# Redesigning an antibody Fv against a molybdopterin synthase sulfur carrier subunit

The target is the molybdopterin synthase sulfur carrier subunit of an Acidiferrobacteraceae bacterium.

Target (residues unprefixed): MDLKIKLVGRLKEYWNDGSSVEVTEGATVLDVLKQLNIPDEEAGMVAINDESVPRKERGIVKVVPGDSMTILPMVHGG

Starting Fv (heavy chain H: and light chain L:, each numbered sequentially): VH: QVQLKESGPGILQPSQTLSLTCSFSGFSLSDSGVYISWIRQPSGKGLEWLAHISINDRKLYNPSLKSRLKISKDTSNNQVFLKITSVDTADTATYYCVQLDDSYWGQGTSVTVSS VL: DIVLTQSPGSLAVSLGQRATISCRASESVSVLDGVLVHWYQQKPGQPPKLLIYRGDKLKSGIPDRFSGSGSRTDFTLTINPVEADDVATYYCQQGFDAVETFGAGTKLEIK

All structures and binding effects here are computed, and confirming them would take experiments.

## H:Y35W/H:R58V/L:G34V

Q: How does this trio in CDR-H1, H2 and L1 fare?

A: It is predicted to bind better and becomes the parent sequence. H:Y35 rested on R10 alone, while the larger tryptophan also reaches Y14 and hydrogen-bonds to E42. H:V58 keeps the arginine's contacts with E13 and Y14, L:V34 fills in against M45 and L72, and L:D97 gains a salt bridge to K12. Fuller packing may help, though no replacement is isolated.

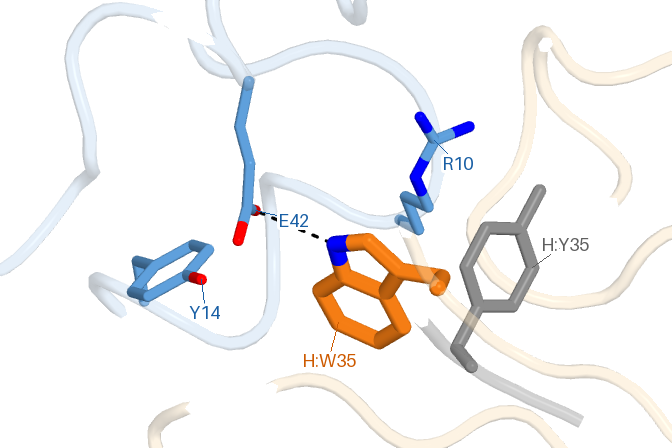
H:Y35W beside R10, Y14 and E42, with the old side chain gray, the new one orange and target residues blue. Throughout, dashed lines are the polar contacts of just the one model drawn; some don't hold up in repeat predictions, and the text doesn't count them.

## L:G95T

Q: What does threonine do here in CDR-L3?

A: It brings a predicted gain and is kept. Glycine grazed G9, and threonine adds only a light touch on V75. Contacts explain little, but the branched residue may stiffen the loop.

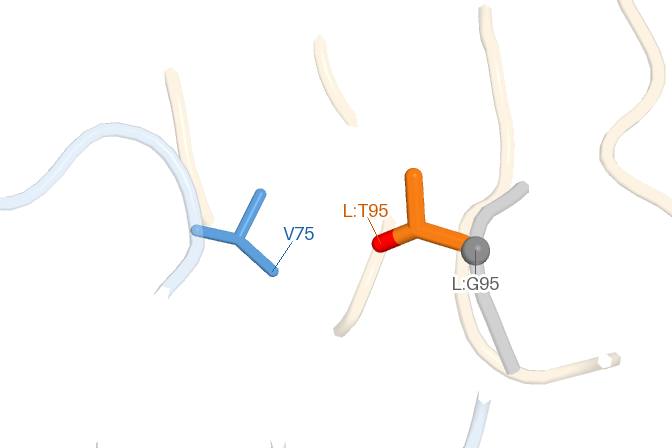
L:G95T near V75.

## H:S103K/L:Y53H

Q: What about changing CDR-H3 and the light framework together?

A: The design ranks worse and is dropped. H:103 merely brushes V75 instead of H76. The smaller ring at L:53 shifts from H76 to G77, and L:L50 also loses H76, so uncovering that histidine may be costly.

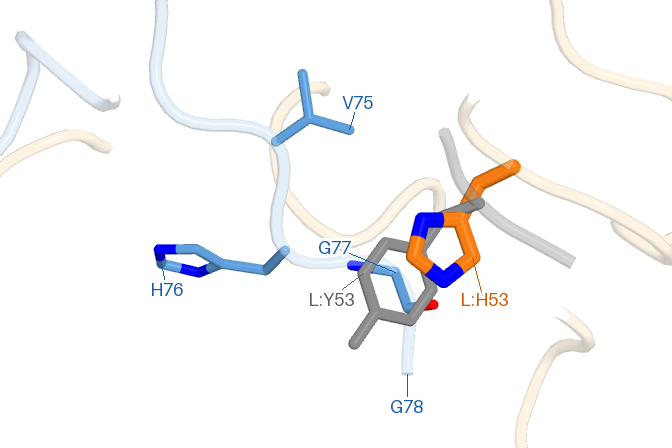
L:Y53H with V75, H76, G77 and G78.

## H:W35Y/H:S54Y/L:T95D

Q: How do two tyrosines and an aspartate compare?

A: They give a large predicted loss, so the parent sequence stays. H:Y54 reaches R10 and E42, hydrogen-bonding to R10, but H:Y35 gives up Y14 and E42. L:D95 brings a charge near G9, V75 and H76 without a salt bridge, another possible cost.

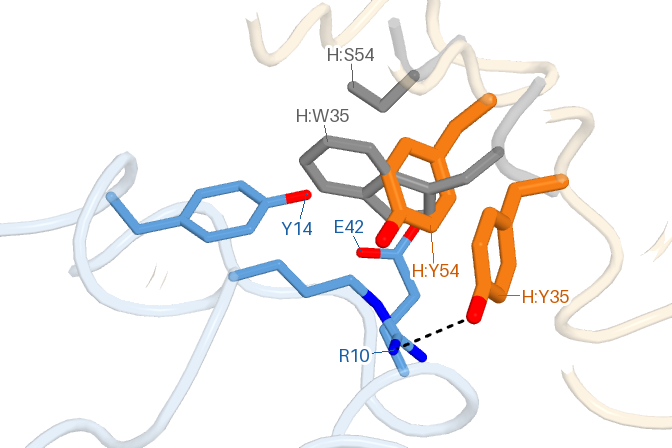
H:W35Y/H:S54Y around R10, Y14 and E42.

## H:L100V/L:L32K/L:D97R

Q: What follows from a shorter CDR-H3 side chain and two basic residues?

A: The design scores far below the parent sequence and is discarded. L:K32 forms a salt bridge with D50 but abandons the leucine's contacts with M45 and T70. L:R97 turns attraction to K12 into likely repulsion, and H:V100 recedes from R10.

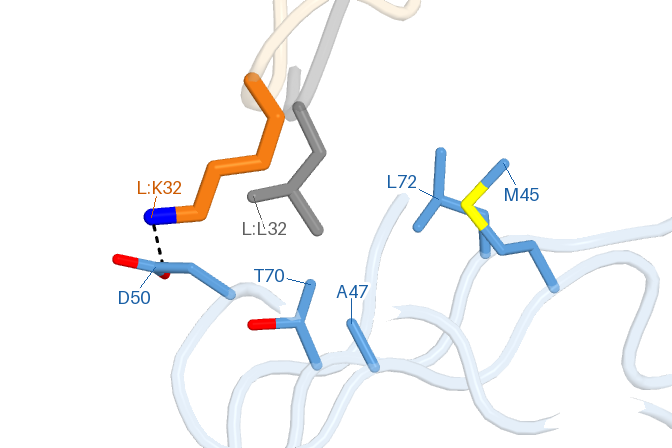
L:L32K among M45, A47, D50, T70 and L72.

## L:V35S/L:R54T

Q: How do hydroxyl side chains fare in CDR-L1 and L2?

A: The pair outperforms the parent sequence in silico and is adopted. L:R54 only skimmed V75 and G77, whereas compact threonine settles against V75, joined by L:Y53. This may suit a nonpolar valine, although L:S35, like its predecessor without steady target contact, could contribute indirectly.

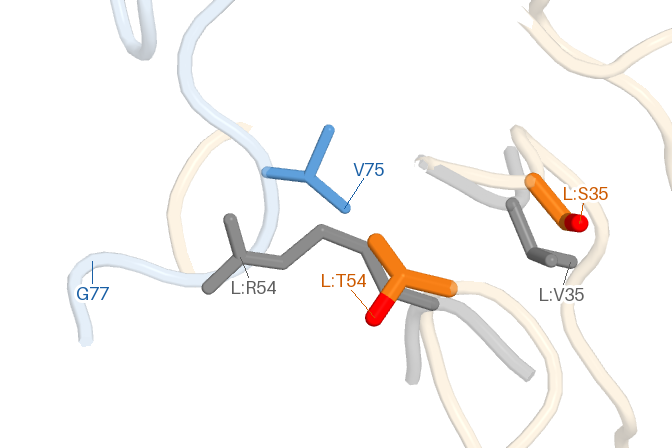
L:R54T/L:V35S, shown with V75 and G77.

## H:S32P/H:L60I/H:D101N/L:L36F

Q: What happens with replacements across the heavy CDRs and CDR-L1?

A: The design ranks better, and all four carry forward. L:L36 sat loosely, while phenylalanine lies against V8, L72, P73 and V75, a nonpolar patch suited to an aromatic ring. H:P32 retains E41, and H:I60 retains R10 and E13. H:N101 gives up the R10 salt bridge and backbone hydrogen bonds to H76 and G77. The ring is a plausible but unproven source of the gain.

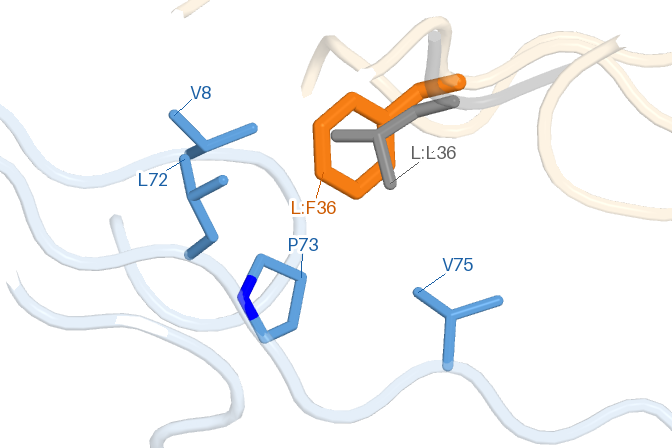
L:L36F with V8, L72, P73 and V75.

## H:G33P/H:N101T

Q: What do proline in CDR-H1 and threonine in CDR-H3 change?

A: The ranking is about level, and neither is kept. Proline meets E41, E42 and M74 where glycine made little contact, and H:T101 forms a backbone hydrogen bond with H76. These additions bring no evident benefit.

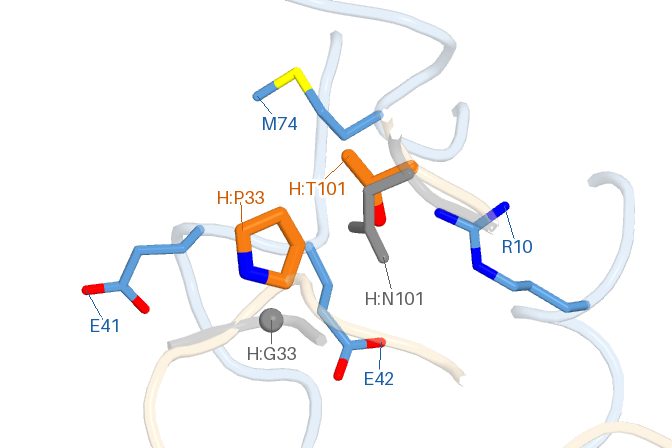
H:N101T/H:G33P with R10, E41, E42 and M74.

## H:D102P/L:V31I

Q: How does this pair in CDR-H3 and L1 do?

A: It scores about the same, leaving the parent sequence in place. H:P102 firms up a faint contact with H76, L:I31 does likewise with K6 and V8, and H:N101 hydrogen-bonds to the M74 and H76 backbone. Losses elsewhere, including L:L32 leaving A47, may offset this.

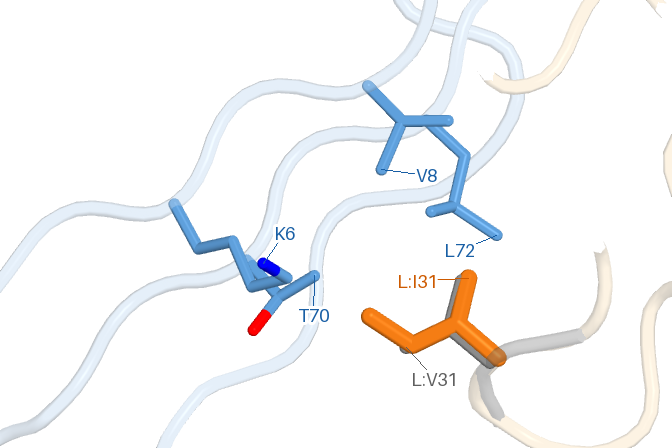
L:V31I beside K6, V8, T70 and L72.

## L:L32Y/L:F36Y/L:D97L

Q: What about tyrosines in CDR-L1 with leucine in CDR-L3?

A: The design is predicted to bind far worse and is set aside. L:Y32 hydrogen-bonds to D50 and T70 but loses M45. L:Y36 hydrogen-bonds to the P73 backbone but loses V8. L:L97 cannot pair with K12. The new polar bonds apparently fail to repay what is lost.

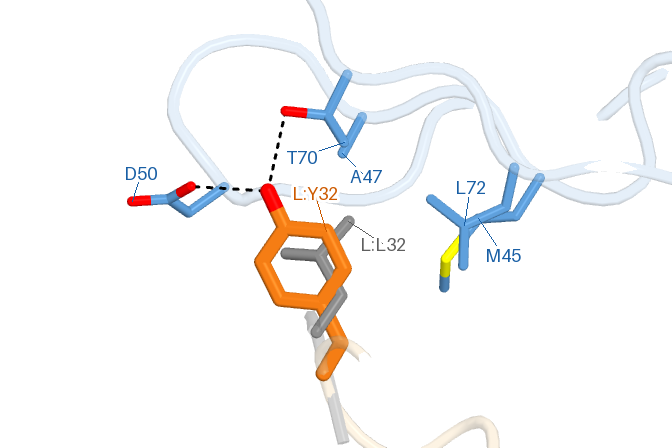
L:L32Y among M45, A47, D50, T70 and L72.

## H:L100H/L:V34T/L:K59R/L:T95V

Q: How does this set, spanning CDR-H3 and the light CDRs, compare?

A: It underperforms heavily in silico and is not retained. H:H100 gains a hydrogen bond to R10, L:R59 keeps the bond to G77, and L:V95 still grazes G9. The more polar L:T34 loosens from L72. Such modest contact changes leave the size of the loss unexplained.

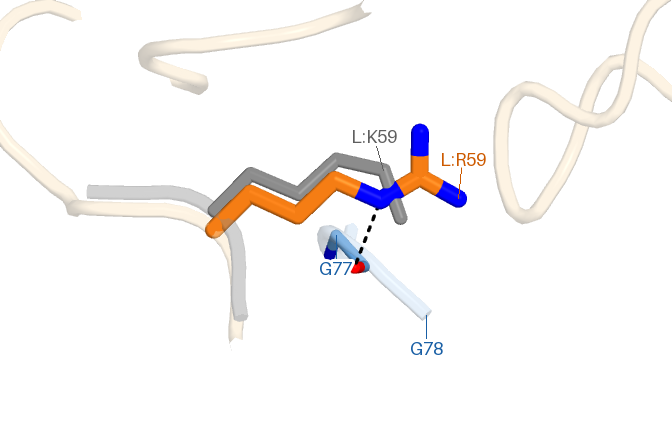
L:K59R beside G77 and G78.

## H:N101E

Q: What does an acid do at this CDR-H3 position?

A: The prediction hardly moves, so asparagine stays. Glutamate restores the R10 salt bridge and the backbone bonds to H76 and G77. The cost of stripping water from the charges may cancel their attraction.

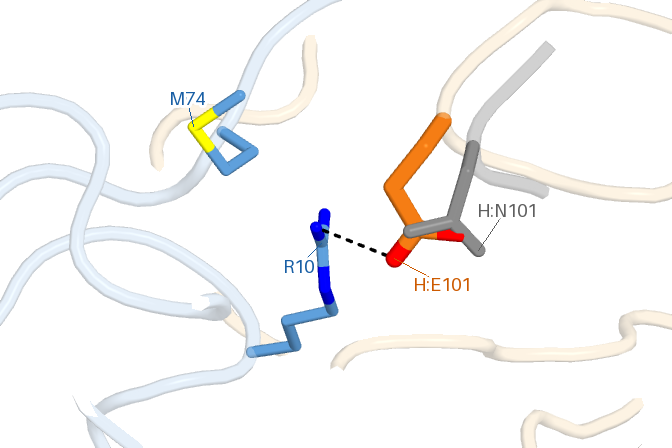
H:N101E with R10 and M74.

## H:N56D/H:N101Q/L:D97G

Q: What comes of adding an acid to CDR-H2, lengthening H:101 and removing an acid from CDR-L3?

A: The result is a predicted loss, and the design is dropped. H:D56 puts negative charge near E42, L:G97 forfeits the K12 salt bridge, and H:Q101 makes only glancing contacts. Either charge change could be responsible.

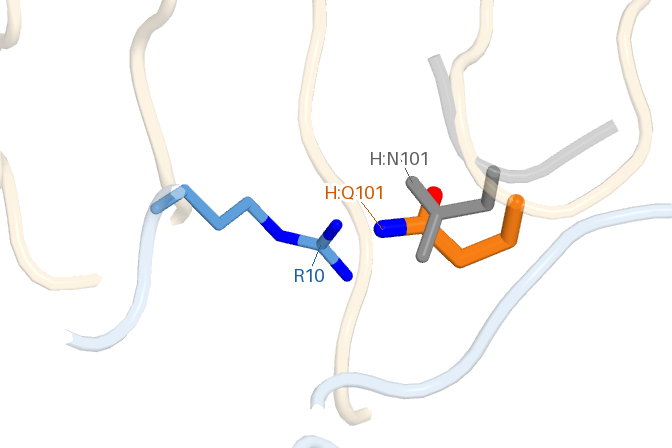
H:N101Q near R10.

## H:I60T/L:L32M

Q: Are threonine in CDR-H2 and methionine in CDR-L1 tolerated?

A: The pair scores below the parent sequence, which stands. The smaller H:T60 keeps E13 but loses R10. L:M32 keeps A47 and T70 but loses M45 and D50, suggesting that leucine's branched shape fits better.

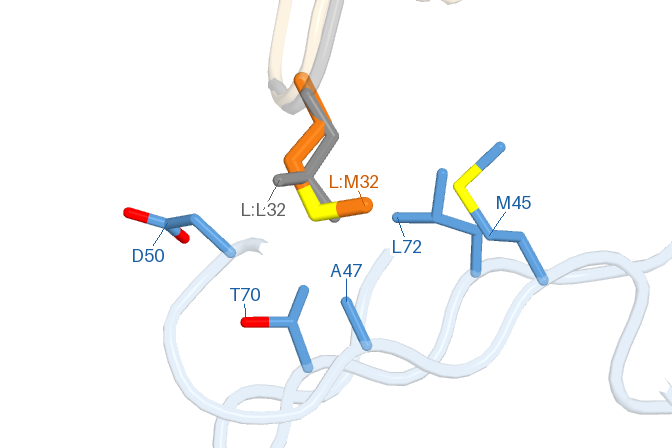
L:L32M among M45, A47, D50, T70 and L72.

## H:L100N/L:L32S/L:D97Y/L:A98S

Q: How do uncharged polar residues fare in CDR-H3, L1 and L3?

A: The design ranks far worse and is discarded. Its modelled placement is too uncertain to read new contacts. It removes the leucine lying on M45, A47, D50 and T70 and the acid paired with K12, either of which could matter.

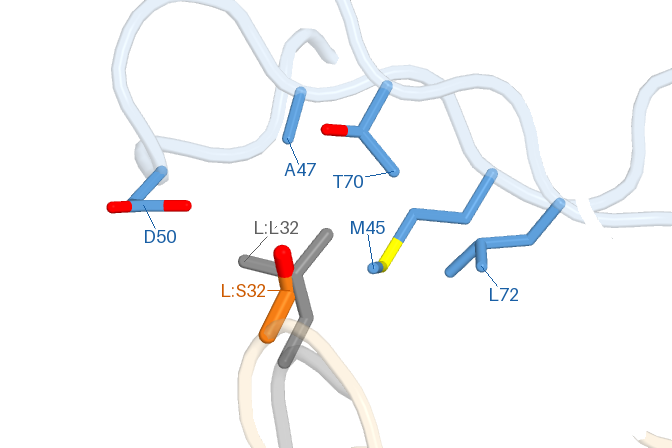
L:L32S, shown with M45, A47, D50, T70 and L72.

## L:K59A

Q: What if this CDR-L2 lysine is trimmed?

A: The ranking is essentially unchanged, and the parent sequence remains. Alanine loses the hydrogen bond to the G77 backbone and the contact with G78, so these links to the target's tail appear dispensable.

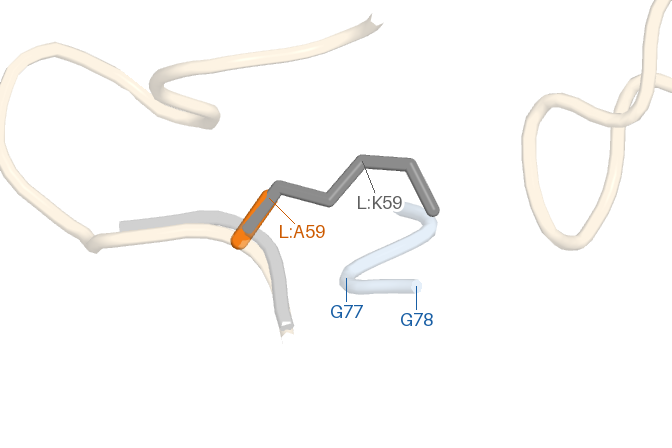
L:K59A beside G77 and G78.

## H:W35K/H:H52Q/H:S54H

Q: What happens when the residues around R10 change together?

A: A large predicted loss rules the design out. H:K35 loses Y14 and E42 and sets a positive charge beside R10, a likely penalty. H:Q52 and H:H54 only brush R10.

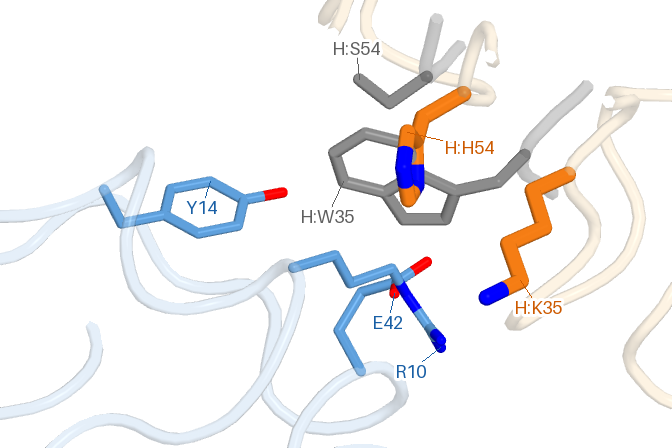
H:W35K/H:S54H around R10, Y14 and E42.

## H:W35Y/L:D33G/L:F36L

Q: How do smaller side chains in CDR-H1 and L1 compare?

A: They are predicted to bind worse and are not kept. H:Y35 again contacts only R10, and L:L36 loosens from the nonpolar patch. L:33 has no steady target contact either way. The result is consistent with both large rings being useful.

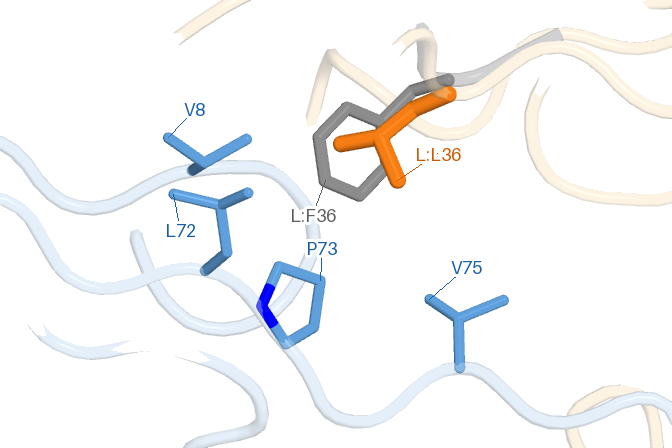
L:F36L with V8, L72, P73 and V75.

## The final design

The best design combines H:S32P/H:Y35W/H:R58V/H:L60I/H:D101N with L:G34V/L:V35S/L:L36F/L:R54T/L:G95T. It ranks far better than the start, with a confidently modelled interface.

Final Fv: VH: QVQLKESGPGILQPSQTLSLTCSFSGFSLSDPGVWISWIRQPSGKGLEWLAHISINDVKIYNPSLKSRLKISKDTSNNQVFLKITSVDTADTATYYCVQLNDSYWGQGTSVTVSS VL: DIVLTQSPGSLAVSLGQRATISCRASESVSVLDVSFVHWYQQKPGQPPKLLIYTGDKLKSGIPDRFSGSGSRTDFTLTINPVEADDVATYYCQQTFDAVETFGAGTKLEIK

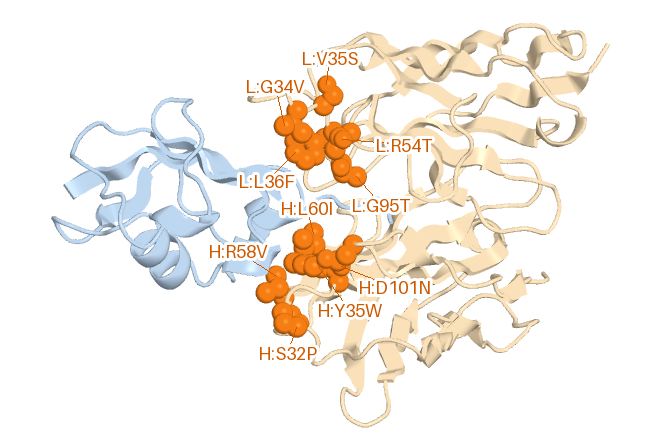
The final complex, with the target pale blue, the binder pale orange and side chains that differ from the start as orange spheres.

## What the target wants

Most replacements came in groups, so preferences at single positions are largely inferred. On the helical side, the predictions favor tryptophan at H:35, spanning R10, Y14 and E42, supported by branched nonpolar residues at H:58 and H:60 against E13 and nearby residues.

Across the strands, they favor hydrophobic CDR-L1 side chains: leucine at L:32 for M45, A47 and T70, valine at L:34 for L72, and phenylalanine at L:36 for V8, L72, P73 and V75. Toward the tail, L:Y53 covers H76 and the small L:T54 meets V75.

In CDR-L3, they favor threonine over glycine at L:95 and an acid at L:97 facing K12. L:F96, never varied, touches V8 and bonds to the G9 backbone. Leucine at H:100 also looks worth keeping, since every design replacing it ranks far worse.

The predictions discourage like charges beside R10, K12 or E42, and trading nonpolar packing for polar bonds. Some of those bonds seem optional: adding the R10 salt bridge at H:101 or removing the G77 hydrogen bond at L:59 makes little computed difference.